The target was 6,7-dimethyl-8-ribityllumazine synthase from Gammaproteobacteria.

Target sequence: MNDAPDFKDCFNNIAKKKILIVSTTWNKDLLSPLMDVITKTANDHKVDHEISFCPGSLELAASIIRAKPDQYDGVLAIGLVIRGDTPHFKLVSKQSFQDLASVALEFHSTPLINGVLTVDNKVQAEERINPEKMNKGKEFIESLFQMMSS

Starting minibinder sequence: QDDDDLSDEELLEEFLKSLKKLVKDPDDEEAKKFREKNSDRVAKYAKKSVKENASAYEPFSQILAYMVKLGLLDLFKKFLAAI

This is the structural model for those sequences.
Amino acid sequence: MNDAPDFKDCFNNIAKKKILIVSTTWNKDLLSPLMDVITKTANDHKVDHEISFCPGSLELAASIIRAKPDQYDGVLAIGLVIRGDTPHFKLVSKQSFQDLASVALEFHSTPLINGVLTVDNKVQAEERINPEKMNKGKEFIESLFQMMSS
Amino acid sequence: QDDDDLSDEELLEEFLKSLKKLVKDPDDEEAKKFREKNSDRVAKYAKKSVKENASAYEPFSQILAYMVKLGLLDLFKKFLAAI
């Protein structure tokens, strides 16, 4: 469910802040509209962003750590895990969740949003990504902005 | 409050809303009481739902993020261990 009132509130003191976005090359074509929403929304709010890529969702946590996440005002991890695309769907889904939560705990002064989508099929993925349906990209970036706000 | 009448899915939505309210107003006593009362039930639901539904990780990722923002690190660790 989209929480529209939180997304329409002013995000205090976020202009000129900088965020790190780490996204996977796995399923990049499917993720592209979500990434477009994220970058447009960051630009609309004058939030600087740096985008880097890693192979898959299991590499997101280590990629964030190597980028020194405490040098950013916020971090957004983006990935897509579809059942049937990997023989280890449950392992990948759970382990990426656990690893990103550990990063969030270790670097708890820097907000981190885990935007890894874990779905049963491509239809569910497209519904979450589509800006005219669930539009999860907007939800992720606006949640990050709320946590960056003072 | 009729928190016990909420379905697990409705409870999850209200729990996330309570954390968002606390980010905006840390002195919101109703939101504090709701969070304290329902934390264990939401953690149990999280464990069950991620076994049954691949998309269930998304709302719990948000809950964890708000817990870090609120400094609720012991609750965060408890939630993560349950999942």

All structures and binding outcomes here were computational predictions, and none was measured.

The first candidate carried K24V, in the binder's first helix, and ranked about level with the starting design. Lys24 had formed a salt bridge with target Asp9, whereas valine only grazed target Gln146. The charge pair appeared dispensable, and the start remained the baseline.

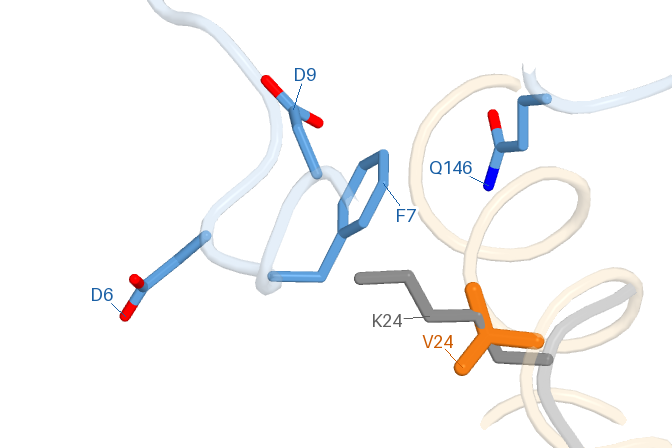
K24V near target Asp9 and Gln146, with the old side chain in gray, the new one in orange and target residues in blue. In every panel, a dashed line is a polar contact in that particular model; only those that persist from model to model count as bonds in the text.

With S61D+Y66Q, both in helix 3, predicted binding was far weaker. Ser61 had hydrogen-bonded to target Asn114, while Tyr66 lay against target Gln146 and Met147 and hydrogen-bonded to the former. The candidate could not be placed reliably. Burying a charge or losing the ring could have been responsible, but the two were not separated.

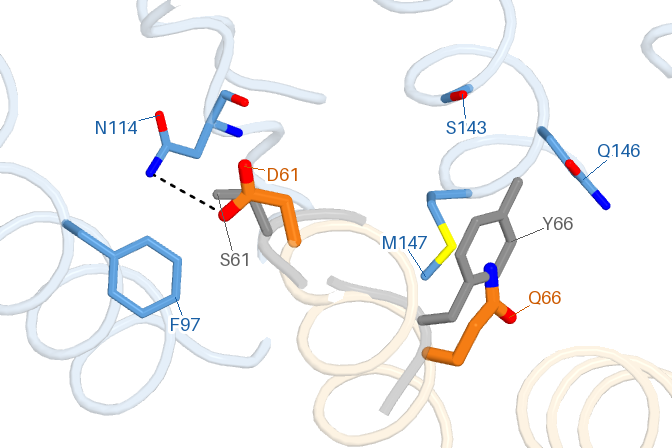
S61D+Y66Q with target Phe97, Asn114, Gln146 and Met147.

A65G, also in helix 3, ranked worse. Ala65 had rested against target Met147; glycine made only faint contact there and with target Leu112, and binder Ser55 lost its backbone hydrogen bond to target Thr118. Removing the methyl group probably loosened both the packing and the helix.

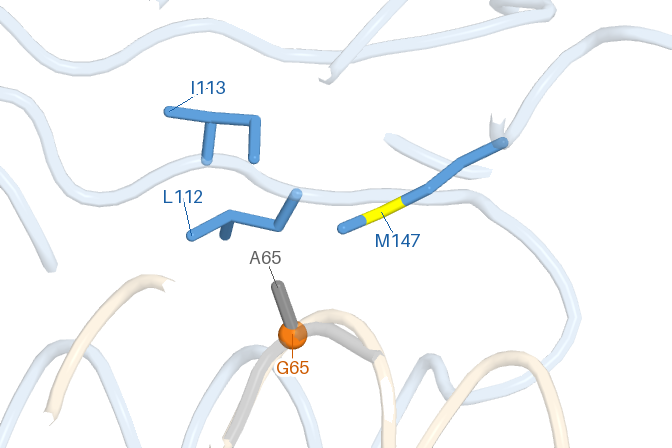
A65G with target Leu112, Ile113 and Met147.

E58D+L80F, in helices 3 and 4, was far inferior by the score. Glu58 had formed salt bridges with target Arg128 and Lys136, and Leu80 had touched target Phe97, Gln98 and Ala101. No dependable binding mode emerged. Aspartate may have been too short, or phenylalanine too bulky.

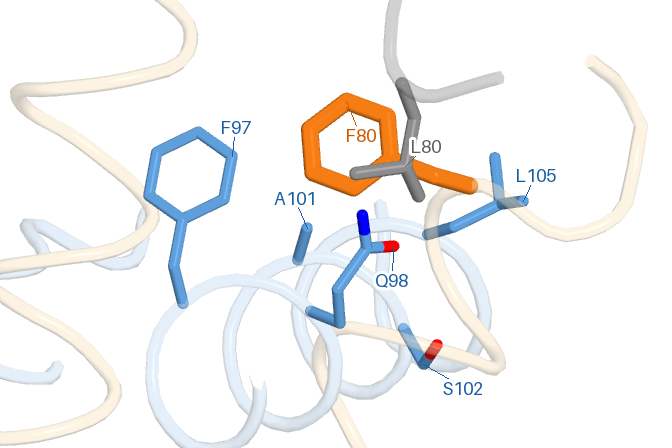
L80F, laid onto the earlier design's pose, with target Phe97, Gln98, Ala101 and Ser102.

The next candidate, L80Q, ranked better. Glutamine gave up leucine's contact with target Phe97 but stayed against Ala101 and added hydrogen bonds to Gln98 and Ser102. An amide seemed to suit this partly polar stretch of target helix, even though binder Glu58 lost its salt bridge to target Arg128. L80Q entered the baseline.

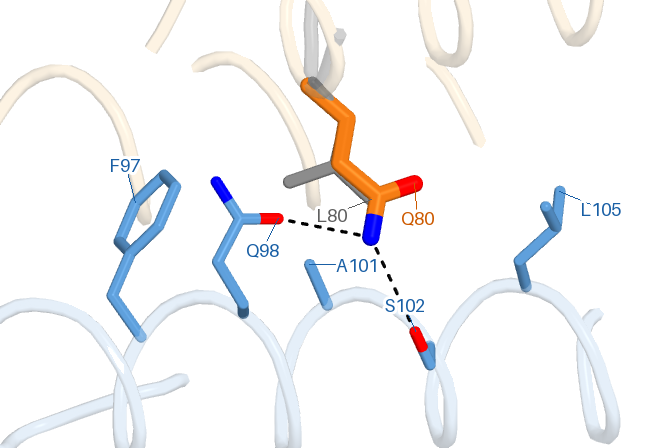
L80Q with target Phe97, Gln98, Ala101 and Ser102.

A65Y made predicted binding much weaker. Where alanine had touched only target Met147, tyrosine also reached Pro111, Leu112 and Ile113, and the backbone bond from binder Ser55 to target Thr118 disappeared. Despite the wider contact, the rigid ring may have kept helix 3 from seating properly.

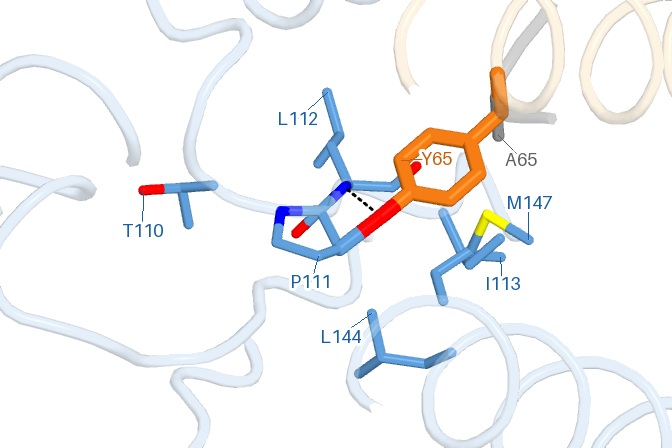
A65Y with target Pro111, Leu112, Ile113 and Met147.

A65K left the ranking essentially unchanged. Lysine lay along target Ile113 and Met147 and hydrogen-bonded to Ser143, so a flexible chain apparently fitted where a ring had not. The bond from binder Ser55 to target Thr118 vanished here too, making its loss an unlikely explanation for the earlier setbacks. The baseline kept Ala65.

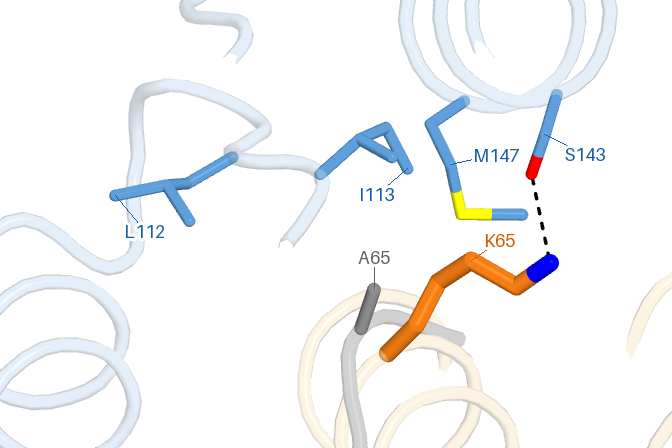
A65K with target Ile113, Ser143 and Met147.

Y57P, near the start of helix 3, ranked far worse. Tyr57 had covered target Ser93, Lys94 and Phe97, while proline made no lasting contact. The binder's preceding loop shifted and lost its hydrogen bonds to target Thr118, and binder Glu58 parted from target Lys136. Both the missing ring and proline's constrained backbone probably contributed.

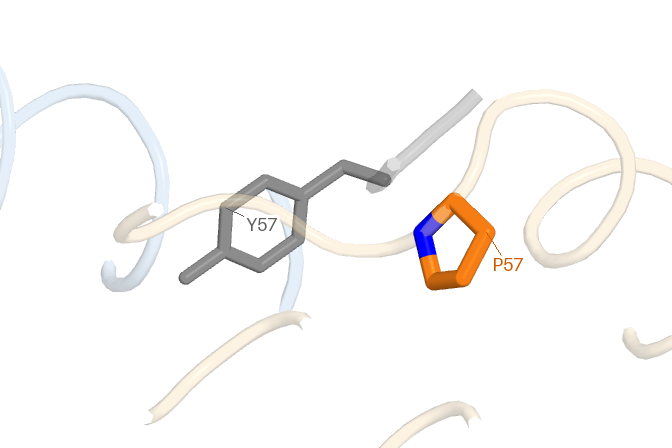
Y57P, with the old binder laid onto the new pose and no target residue close enough to be drawn.

For A54M+L73A, in that loop and helix 4, predicted binding was again far weaker. Met54 kept alanine's contact with target Phe89 and its backbone bond to Thr118, but exchanged Val119 for Lys90. Ala73 scarcely reached target Leu105, which leucine had pressed against. Lost hydrophobic packing was a plausible cause, though crowding by methionine could not be excluded.

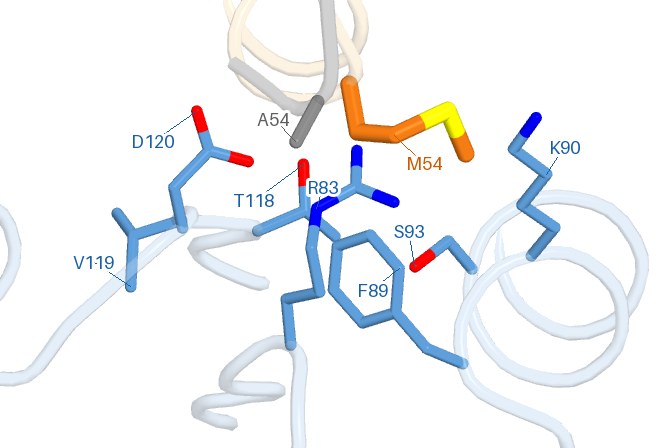
A54M with target Phe89, Lys90, Thr118 and Val119.

Q62M+Y66L, both in helix 3, proved superior by the score. Gln62 had hydrogen-bonded to target Glu139, and Tyr66 to target Ser143 and Gln146. In their place, Met62 lay against target Ser143 and Leu66 against target Phe7 and Met147. Binder Glu58 also regained its salt bridge to target Arg128, and binder Lys69 added a bond to the backbone of target Ser149. Nonpolar packing seemed to serve this patch better than the old hydrogen bonds, though neither mutation could be credited alone. Both joined L80Q in the baseline.

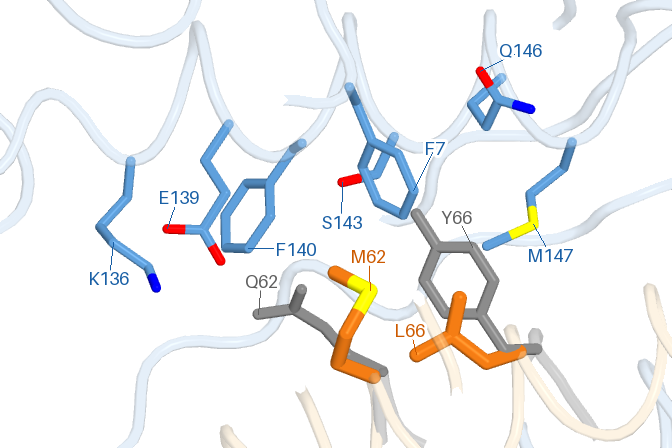
Q62M+Y66L with target Phe7, Glu139, Ser143, Gln146 and Met147.

K21R+D28N, in helix 1 and the following loop, made no real difference to predicted binding. Arg21 lost the contact lysine had made with target Pro5, and position 28 had no persistent partner before or after. Both sites appeared peripheral, and the baseline stood.

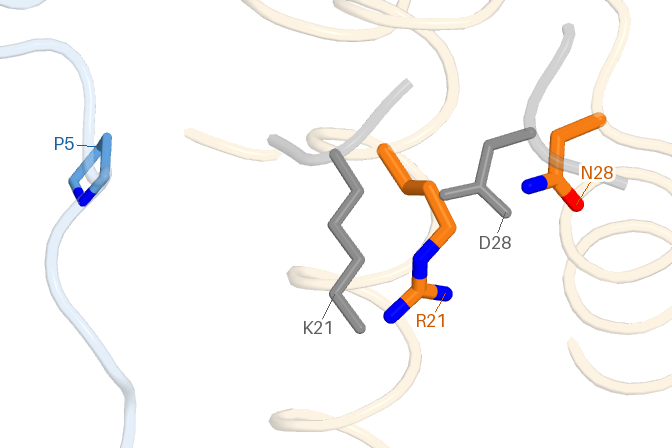
K21R+D28N with target Pro5.

K69H+Q80A, in helices 3 and 4, ranked below the baseline. His69 still touched target Met147 but lacked lysine's hydrogen bonds to the backbone of target Met147 and Ser149. Ala80 lost glutamine's hold on target Gln98, Ala101 and Ser102. Polar contacts had gone at both sites, so either could have explained the decline.

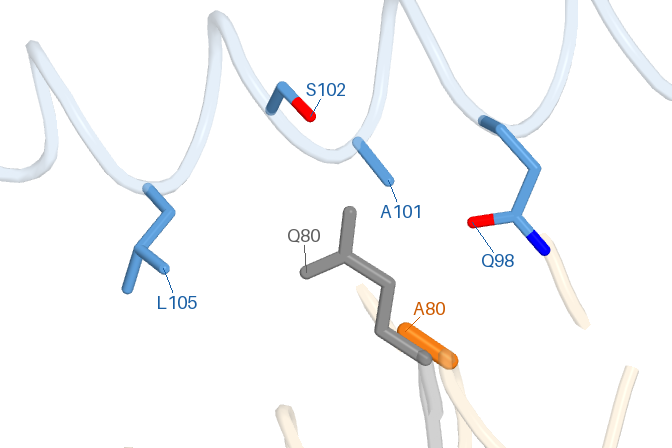
Q80A with target Gln98, Ala101 and Ser102.

The candidate with F76W+I83L, in helix 4 and at the binder's C-terminus, was far inferior by the score. Trp76 met target Ala101 and Leu105 as phenylalanine had, and Leu83 met target Phe97 as isoleucine had. Binder Phe60, however, lost contact with target Phe97. The larger indole may have disturbed the fit, but the contacts did little to explain so large a drop.

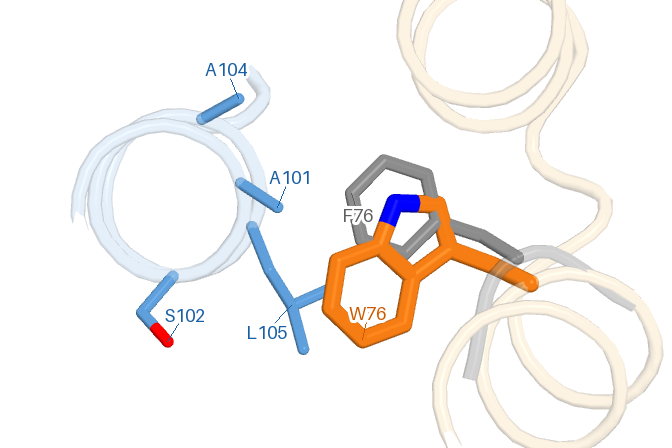
F76W with target Ala101 and Leu105.

F60Y+K69I, both in helix 3, gave much weaker predicted binding. Phe60 had lain against target Phe97, and Lys69 had bonded to the target backbone at Met147 and Ser149. The placement of this candidate was too uncertain to interpret. Tyrosine brought a hydroxyl to a nonpolar contact and isoleucine could not replace lysine's bonds, so both were suspect.

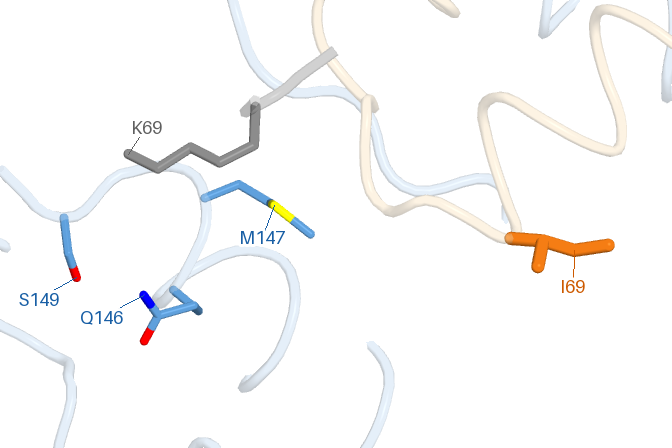
K69I, laid onto the earlier design's pose, with target Gln146, Met147 and Ser149.

S55N+K69V, in the loop before helix 3 and in the helix itself, also ranked far worse. Ser55 had only brushed target Thr118, while valine removed the amine that had bonded to the target backbone. No trustworthy complex was obtained. Every candidate lacking Lys69 had declined, which suggested that it mattered, but each had carried a second mutation.

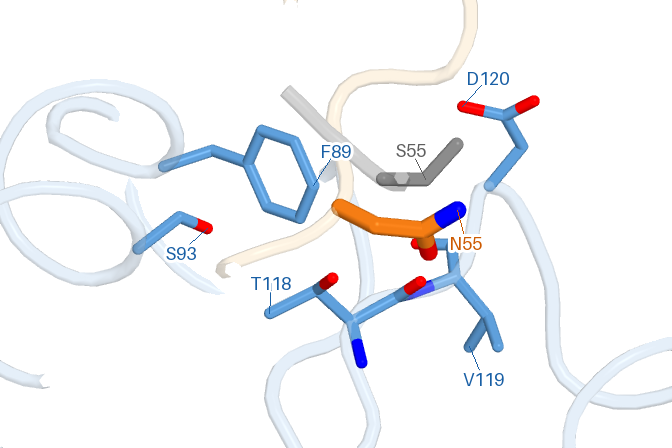
S55N, laid onto the earlier design's pose, with target Phe89, Thr118 and Val119.

With Y57I, predicted binding was weaker. Isoleucine kept tyrosine's contacts with target Lys94 and Phe97 and reached Thr118, but lost Ser93. Binder Ala54 also lost its backbone hydrogen bond to target Thr118. The branched side chain preserved more than proline had, yet tyrosine's broad ring seemed the better match for this surface.

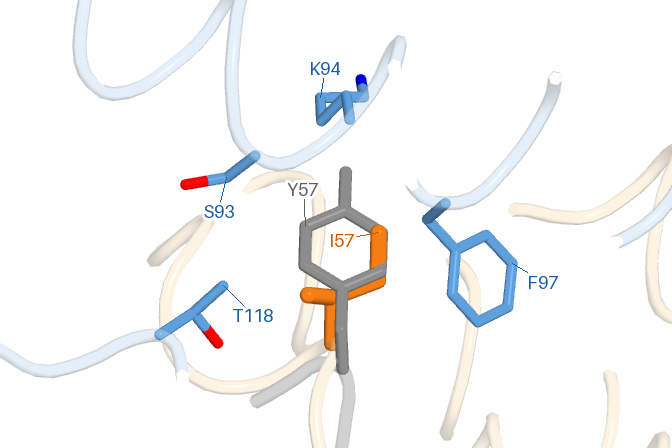
Y57I with target Ser93, Lys94, Phe97 and Thr118.

The best design overall was therefore the baseline carrying Q62M+Y66L+L80Q, which ranked better than the start and had a confidently predicted interface.

Final sequence: QDDDDLSDEELLEEFLKSLKKLVKDPDDEEAKKFREKNSDRVAKYAKKSVKENASAYEPFSMILALMVKLGLLDLFKKFQAAI

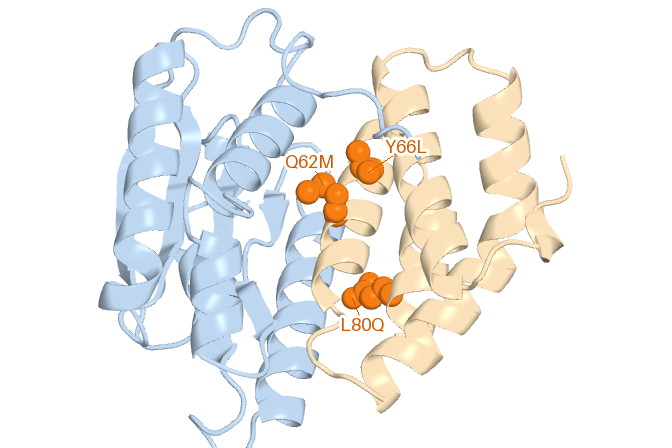
The final complex, with the target in pale blue, the binder in pale orange and the side chains that differ from the start as orange spheres.

The predictions favored a hydrophobic face on binder helices 3 and 4. Tyr57, Phe60, Leu64 and Ile83 gathered around target Phe97, Leu73 and Phe76 covered target Leu105, and Met62 and Leu66 served the patch around target Ser143, Met147 and Phe7. Of these, only Tyr57 was tested alone, and its ring outperformed both replacements.

Polar side chains were favored where they had partners, most clearly Gln80 beside target Gln98 and Ser102. Paired mutations gave more tentative support to a long acid at binder position 58 for target Arg128 and Lys136, a small hydroxyl at 61 for target Asn114, and lysine at 69 for the backbone near the target's C-terminus.

Binder positions 21, 24 and 28 tolerated the changes tried, and 65 accepted alanine or lysine. The predictions argued against glycine or tyrosine at 65 and proline or isoleucine at 57, and less directly against shrinking Leu73 or enlarging Phe60 and Phe76.